# Minibinder variants against an antibiotic biosynthesis monooxygenase

The target is an antibiotic biosynthesis monooxygenase from Peptoniphilaceae.

Target sequence: MFLFNRKIFKEEDYKKALELIEELVKKSQAEKGCIVYKAFRDIDNKYGLCIYEEWDSKESLEAHQSTEHFKRIVPQISEIAYERSPLYRFEDLD

Starting binder: GPRMKFIKAAENFVAVVGEENEESYKEQNKVLKKIKKAEPEDTFVALATELGALAFEYIQKHGTKKARAKYEPFSDVFTEYIGQ

Co-folded model of the target and the binder:
């Protein structure tokens, strides 16, 4: 299961957004069932950050959303995000 | 909007919990009432995440066919709106 989202932050919030996302990435990578959890700078938007995720199962993704780091960090990111995409969900073509 | 889509999915799931387990229902419904009153985005997301965790725990412990049928659309809306 593959997921992608993009958020844009105001300049004054960008340092905090980086700190929050860095910790979220580090702790999420340590979870059982996490295959990929990686953040990227949006080349076309200076204050845009993207997260790509890959989980071995839907159950592992659901467990991720129940973790202490998710519960603590995600509300803070959501509060400071100036603009956000949906969380896009993908599966293999096969 | 997205909050109402989430709230409706949560209500449908919590209703099934109410048919199956009174203790779990009381806990989940208490959080659901707070979600319906939440104004700031961080407050809404925090409460929604708390309910998501309780719902996941319920499915792990009590995974009835009926509960799973309502959990699936709730989990999908949670992932779409809250997930990261």
């Amino acid at each position: 299961m593959f997921l992608f989202n993009r958020k844009i932050f105001k300049e004054e919030d960008y340092k905090k957004a980086l700190e929050l996302i860095e910790e979220l990435v580090k702790k999420s990578q340590a979870e059982k069932g996490c295959i990929v959890y990686k953040a990227f700078r949006d080349i076309d938007n200076k204050y845009g950050l993207c997260i790509y995720e890959e989980w071995d199962s839907k159950e592992s993704l659901e467990a991720h959303q129940s973790t202490e780091h998710f519960k603590r960090i995600v509300p803070q990111i959501s509060e400071i995000a100036y603009e956000r995409s949906p969380l896009y969900r993908f599966e293999d073509l096969d | 909007g997205p909050r109402m889509k989430f709230i409706k999915a949560a209500e449908n799931f919590v209703a099934v919990v109410g048919e199956e387990n009174e203790e779990s229902y009381k806990e989940q419904n208490k959080v659901l009432k707070k979600i319906k009153k939440a104004e700031p985005e961080d407050t809404f997301v925090a409460l929604a995440t708390e309910l998501g965790a309780l719902a996941f725990e319920y499915i792990q412990k009590h995974g009835t066919k009926k509960a799973r049928a309502k959990y699936e659309p709730f989990s999908d809306v949670f992932t779409e709106y809250i997930g990261q």

Every structure and outcome described here is computed rather than measured.

## The middle of helix 3 and its neighbours

Variant 1 is p.Ala53Val+p.Glu72Ser. Binder Ala53, in helix 3, rests against target Ser66, while Glu72, in helix 4, forms a salt bridge with target Lys58. As a result of these mutations, predicted affinity is lost, and the starting design remains the baseline. The variant has no reliable binding position. Valine may crowd a close approach, and serine cannot supply the charge pair, but either could be responsible.

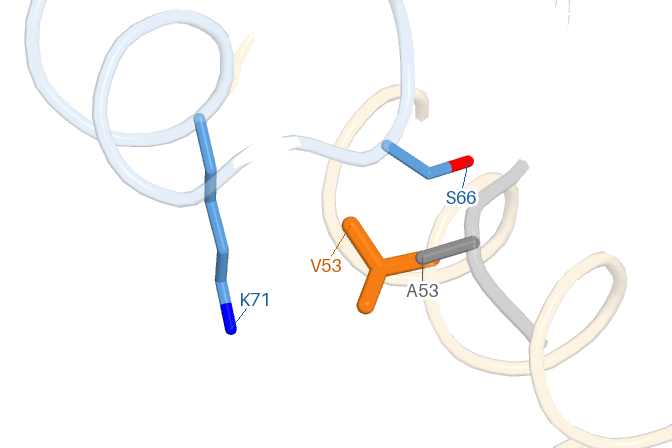
Close-up of p.Ala53Val near target Ser66 and Lys71, with the old side chain gray, the new one orange and target residues blue. Dashes in these pictures mark polar contacts in a single prediction; some don't hold up in repeat predictions, and the text doesn't count them.

Variant 2 is p.Thr49Ile+p.Gln84Ala. Binder Thr49 lies against target Phe70 and Lys71. The terminal Gln84 hydrogen-bonds to target Lys7, touches Val74 and makes backbone hydrogen bonds to Tyr37 and His64. With both mutations in place, the binder is predicted to outperform the baseline and replaces it. Ile49 extends its contacts to target Val74 and Pro75, Ala84 keeps only the bond to Tyr37, and binder Thr79 gains contact with target Leu87. Isoleucine retains threonine's branching while replacing its hydroxyl with hydrocarbon, which plausibly suits this nonpolar patch, although the credit cannot be divided between the mutations.

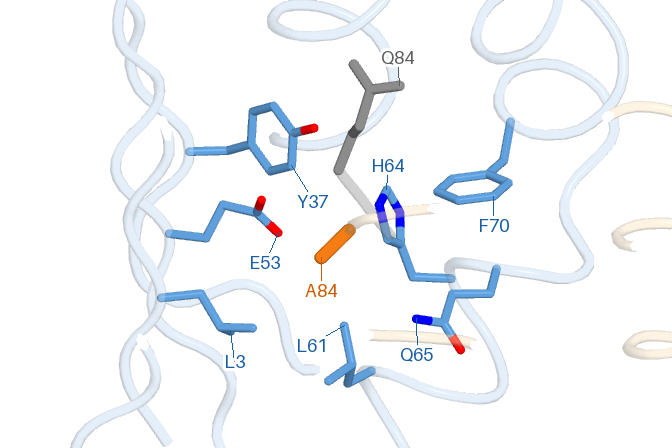
Close-up of p.Gln84Ala with target residues including Tyr37, His64 and Gln65.

Variant 3 is p.Val45Leu. Binder Val45 sits against target Val74, Pro75 and Ser78. Under this mutation, the modelled interface becomes weaker, so valine stays. Leucine only grazes those residues. Binder Ile82 gains contact with target Gln65, but Glu41 loses target Ser78, and Asp42 loses target Pro75 and its backbone bond to Glu79. The longer side chain seems to disturb the seating of helix 3.

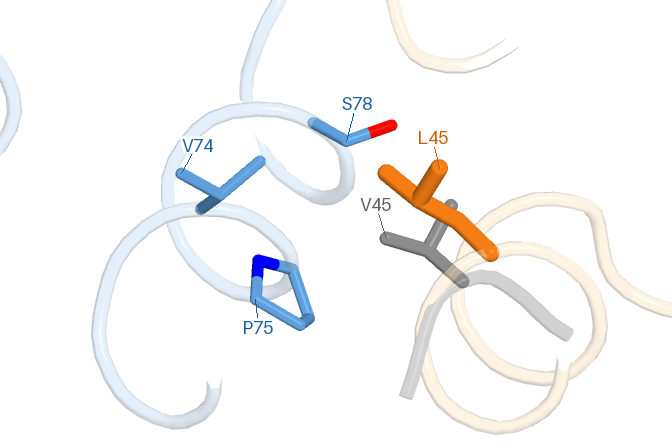
Close-up of p.Val45Leu with target Val74, Pro75 and Ser78.

Variant 4 is p.Ile49Trp+p.Ile82Leu. Binder Ile49 covers the target patch from Phe70 to Pro75, and Ile82, in helix 4, also touches Phe70. Predicted target engagement is greatly reduced, and the baseline stands. No dependable complex emerges. Tryptophan may be too bulky for the patch, though leucine's different branching at 82 could contribute.

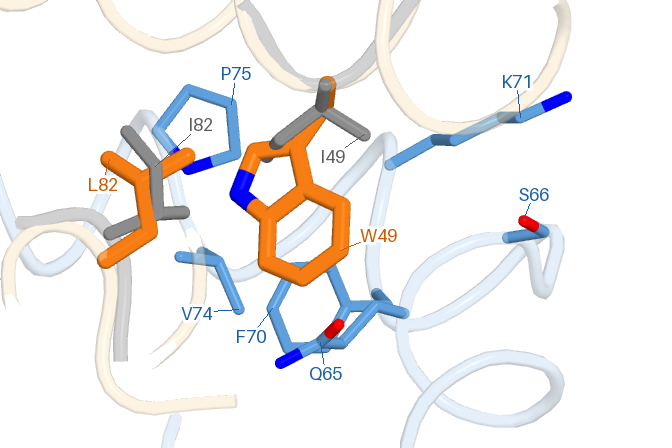
Close-up of p.Ile49Trp+p.Ile82Leu laid onto the baseline's pose, with target Phe70, Lys71, Val74 and Pro75.

## Around helix 4 and the C-terminus

Variant 5 is p.Glu41Tyr+p.Thr79His. Binder Glu41 touches target Ser78 and pairs with Arg84, while Thr79 hydrogen-bonds to target Gln65 and touches Leu87. As a result of the pair, much predicted affinity is lost, and neither is kept. Tyr41 lies against target Arg84 without a salt bridge. His79 retains the bond to target Gln65 and meets Leu61 instead of Leu87. Binder Asp42 and Val45 also lose contacts, suggesting that helix 3 loosens, perhaps for want of the charge pair.

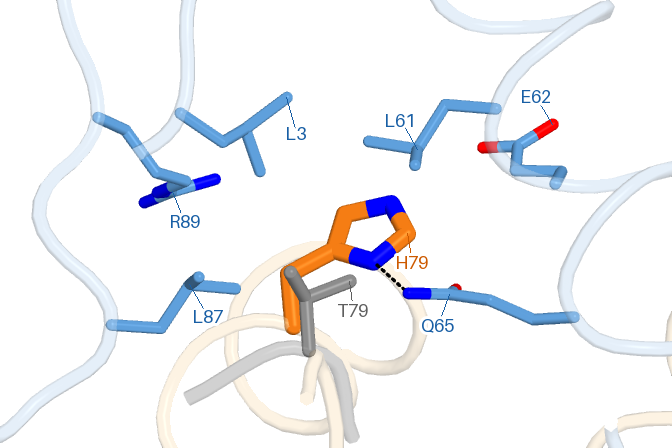
Close-up of p.Thr79His with target residues including Leu61, Gln65 and Leu87.

Variant 6 is p.Glu80Gln. Binder Glu80, in helix 4, only brushes target Leu87. With this mutation in place, the binder is predicted to outperform the baseline, and Gln80 is carried forward. Glutamine makes the same marginal contact, so the contacts do not explain the gain. Removing a negative charge beside an acid-rich target is one possible reason.

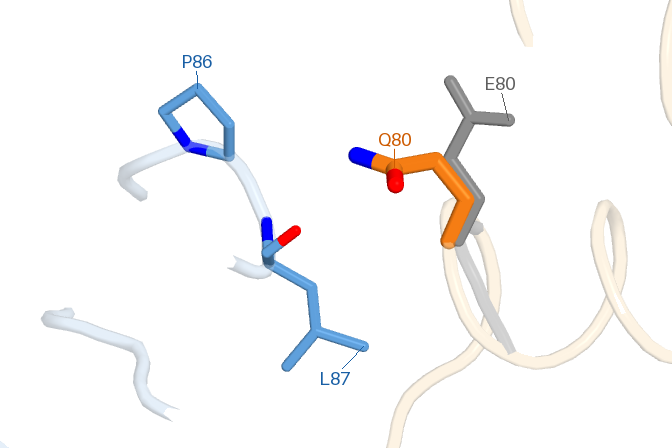
Close-up of p.Glu80Gln with target Pro86 and Leu87.

Variant 7 is p.Phe56Arg+p.Ala84Phe. Binder Phe56 rests on target Glu62 and Ala63, and in this baseline the Ala84 backbone bonds to target Tyr37 and His64. Under these mutations, the modelled interface becomes neither appreciably stronger nor weaker, and the baseline is retained. Arg56 keeps the same partners. Phe84 reaches target Lys7, Leu24, Ile51, Val74 and Ile77 but gives up the bond to Tyr37. Helix 4 gains contacts with target Glu62 and Arg89, while binder Ala53 loses target Ser66 and Gly83 loses its backbone bond to target Gln65. There appears to be room for a ring at the terminus, but gains and losses may cancel.

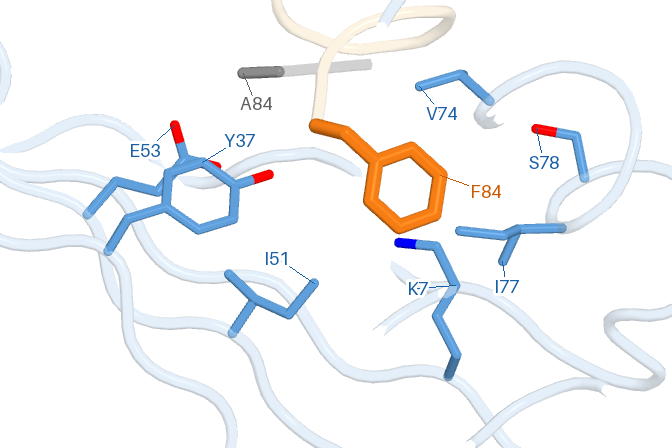
Close-up of p.Ala84Phe with target residues including Lys7, Ile51, Val74 and Ile77.

Variant 8 is p.Ile49Leu+p.Thr79Arg. Binder Ile49 contacts target Phe70, Lys71, Val74 and Pro75, and Thr79 contacts target Gln65 and Leu87. Predicted engagement falls far below the baseline, so both are dropped. The binder's placement becomes uncertain. Leucine may fit the patch less well despite matching isoleucine's size, or arginine may be too large for 79 and repelled by nearby target Arg89.

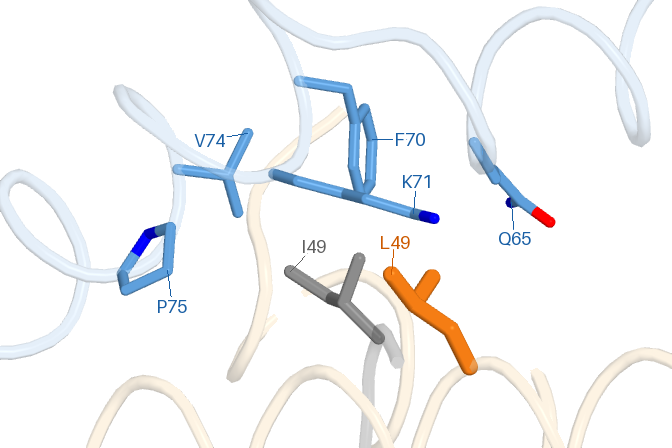
Close-up of p.Ile49Leu with target Phe70, Lys71, Val74 and Pro75.

## Helix 3 beside the target's Pro75

Variant 9 is p.Asp42Arg+p.His62Tyr. Binder Asp42 touches target Pro75 and makes a backbone bond with Glu79, but this brings the acids close together. Binder His62 has no consistent target partner. As a result of these mutations, predicted affinity is gained, and both enter the baseline. Arg42 forms a salt bridge with target Glu79 and lies along Pro75 and Gln76, while Tyr62 still makes no lasting contact. Turning repulsion into attraction is the likeliest explanation, although the arginine is not tested alone.

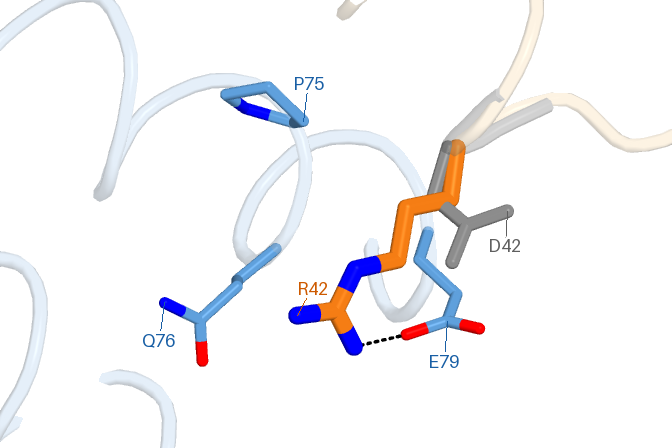
Close-up of p.Asp42Arg with target Pro75, Gln76 and Glu79.

Variant 10 applies p.Val45Leu to this baseline, where binder Val45 still meets target Val74, Pro75 and Ser78. With leucine in place, the binder is predicted to underperform the baseline by a wide margin, and valine stays. Leucine again hardly reaches its partners. Binder Glu41, Arg42 and Phe78 lose target Ser78, Gln76 and Phe70 respectively. New contacts from the binder's C-terminal end to target Phe70 and Arg89 apparently cannot compensate. The repeated result points to a poor fit for leucine itself.

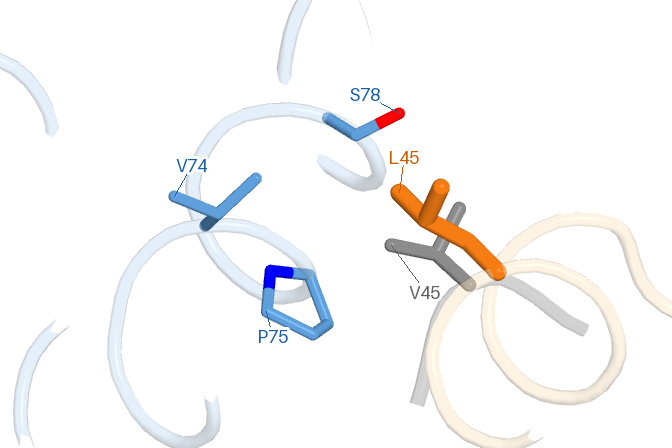
Close-up of p.Val45Leu with target Val74, Pro75 and Ser78.

Variant 11 is p.Arg42His+p.Gln80Trp. Binder Arg42 pairs with target Glu79, and Gln80 skims target Leu87. Under these mutations, the interface is expected to become much weaker, and the baseline holds. The variant finds no well-defined position. Histidine, shorter and mostly neutral, is a poor substitute in a salt bridge, and tryptophan's bulk may add to the problem.

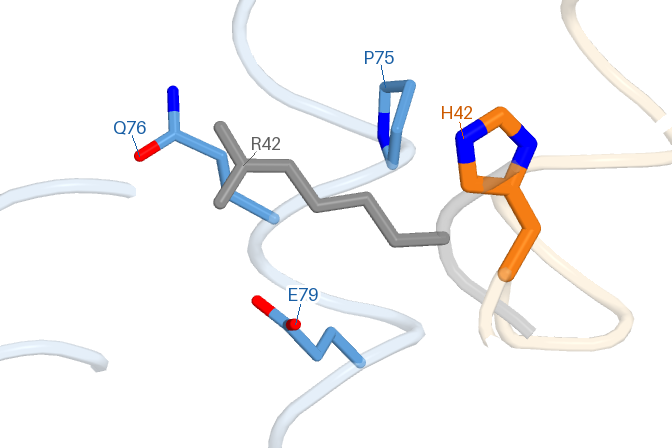
Close-up of p.Arg42His laid onto the baseline's pose, with target Pro75, Gln76 and Glu79.

## The target's basic and nonpolar patches

Variant 12 is p.Glu72Tyr+p.Asp76Thr. Both binder acids form salt bridges with target Lys58, and Asp76 also pairs with target Arg89. The predicted effect on engagement is a large reduction, so the acids remain. No trustworthy binding mode appears, probably because neither replacement can balance the target's positive charges.

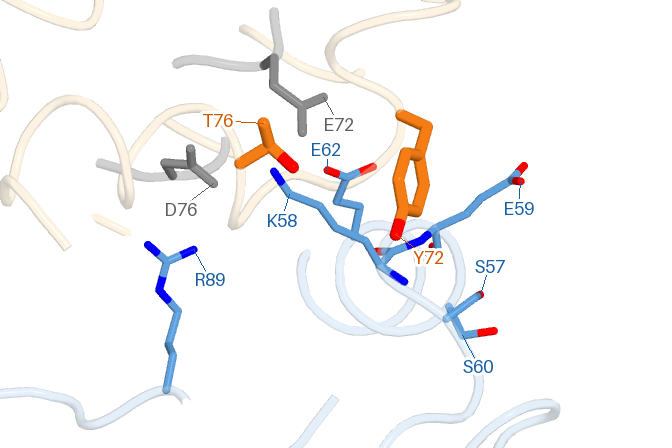
Close-up of p.Glu72Tyr+p.Asp76Thr laid onto the baseline's pose, with target residues including Lys58, Glu62 and Arg89.

Variant 13 is p.Val45Met, at the binder position facing target Val74, Pro75 and Ser78. As a result, predicted affinity is lost, and the mutation is set aside. Methionine retains target Pro75 and Ser78 but misses Val74. Binder Glu41 and Gln80 gain hydrogen bonds and Ile82 meets target Phe70, yet Phe78 leaves that ring, and Gly83 and Ala84 lose backbone bonds to target Gln65 and Tyr37. As with leucine, extra length seems to shift the binder.

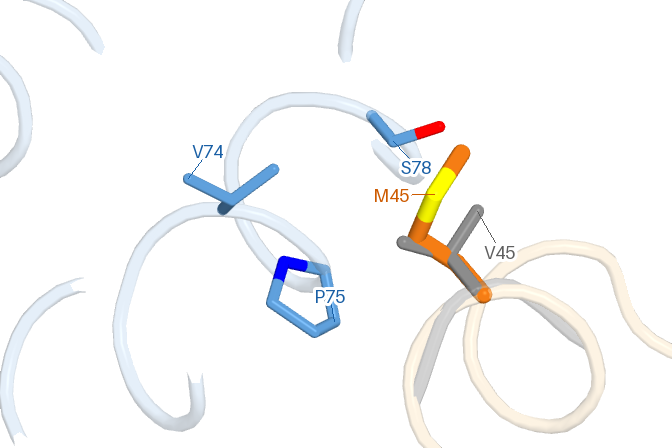
Close-up of p.Val45Met with target Val74, Pro75 and Ser78.

Variant 14 is p.Thr43Val+p.Ile49Ala. Binder Thr43 has no regular target contact, whereas Ile49 spans target Phe70, Lys71, Val74 and Pro75. With the pair in place, the binder is predicted to fall far short of the baseline, which is kept. Val43 remains uninvolved, and Ala49 no longer reaches target Val74 or Pro75. Binder Glu41 gains contact with target Glu79, while Gly83 loses its bond to target Gln65. Underfilling the nonpolar patch is the likely cause, though Val43 could act indirectly.

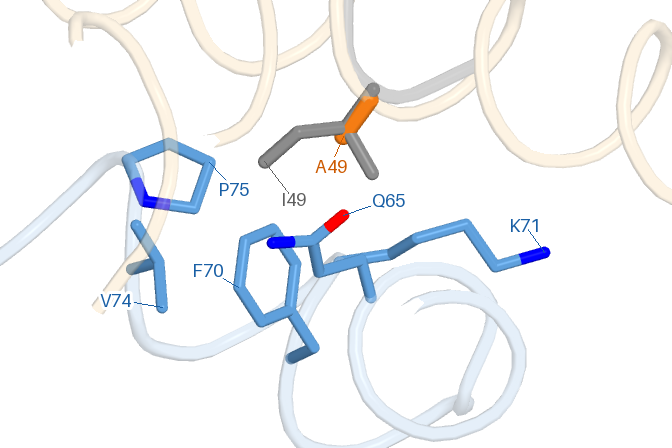
Close-up of p.Ile49Ala with target Phe70, Lys71, Val74 and Pro75.

Variant 15 is p.Asp76Leu. Binder Asp76 bridges target Lys58 and Arg89. Under this mutation, the modelled interface becomes far weaker, and aspartate stays. The complex can no longer be placed with any certainty. This isolates position 76 and suggests that its charge is needed between the basic residues, consistent with variant 12.

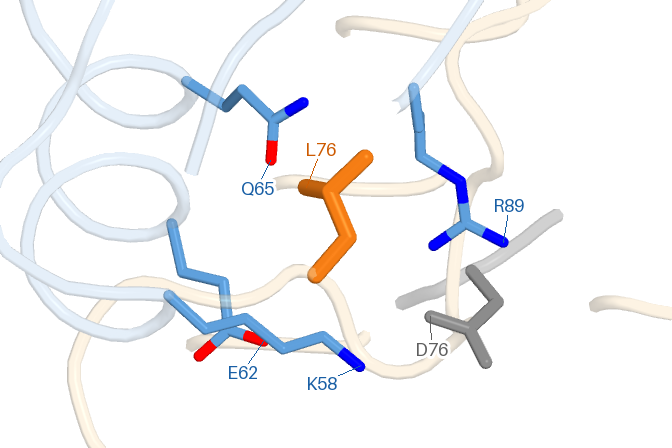
Close-up of p.Asp76Leu laid onto the baseline's pose, with target Lys58, Glu62, Gln65 and Arg89.

Variant 16 is p.Tyr71Trp+p.Ala84Glu. Binder Tyr71 leans on target Glu62, and the Ala84 backbone bonds to target Tyr37 and His64. Predicted engagement is sharply reduced, and neither mutation is adopted. The binding position is unresolved. Glutamate may bring an unwelcome charge into a partly nonpolar site near target Glu53, or tryptophan may crowd target Glu62.

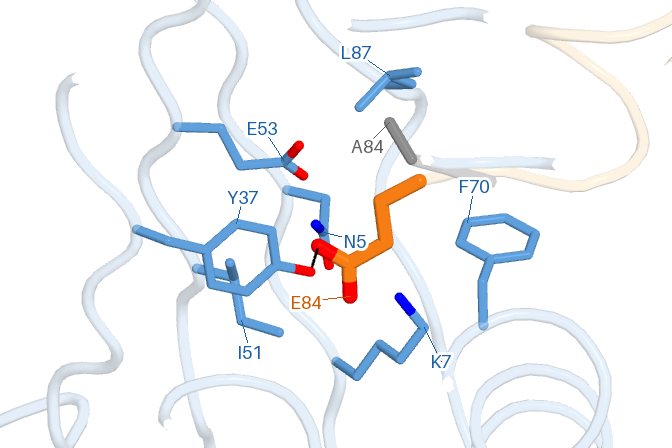
Close-up of p.Ala84Glu with target residues including Lys7, Tyr37, Ile51 and Glu53.

## The whole interface

The best design is variant 9, which carries p.Asp42Arg+p.Thr49Ile+p.His62Tyr+p.Glu80Gln+p.Gln84Ala. It is predicted to bind far better than the start, with a confidently modelled interface.

Final binder: GPRMKFIKAAENFVAVVGEENEESYKEQNKVLKKIKKAEPERTFVALAIELGALAFEYIQKYGTKKARAKYEPFSDVFTQYIGA

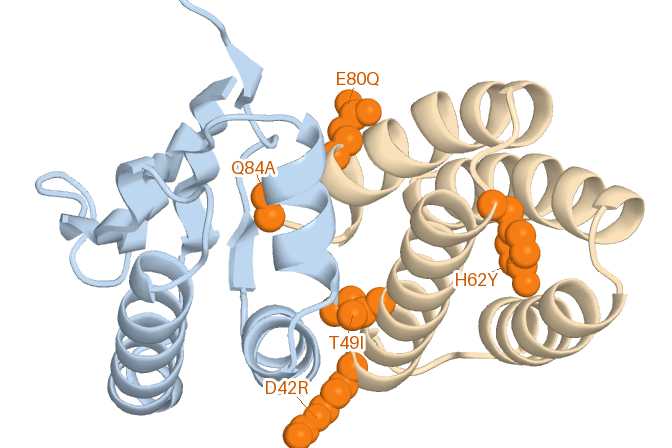
The whole final complex, with the target pale blue, the binder pale orange and side chains that differ from the start as orange spheres.

The predictions favor medium-sized, β-branched hydrophobic residues against the target's Phe70 to Ser78 surface: valine at binder position 45 and isoleucine at 49. Avoid leucine and methionine at 45. Smaller, larger and differently branched replacements for Ile49 all fare poorly, though each comes with another mutation.

They also favor complementary charges around that patch. Keep binder Asp76 between target Lys58 and Arg89, the best-supported pairing. Evidence from paired mutations supports binder Glu72 beside target Lys58, Glu41 beside target Arg84 and Arg42 beside target Glu79. At binder position 80, neutral glutamine is preferred to glutamate.

More tentatively, they favor keeping binder Ala53 and Thr79 small, and leaving the backbone of Gly83 and Ala84 free to bond with target Gln65, Tyr37 and His64. A ring at binder position 84 appears tolerated, while an acid there is suspect.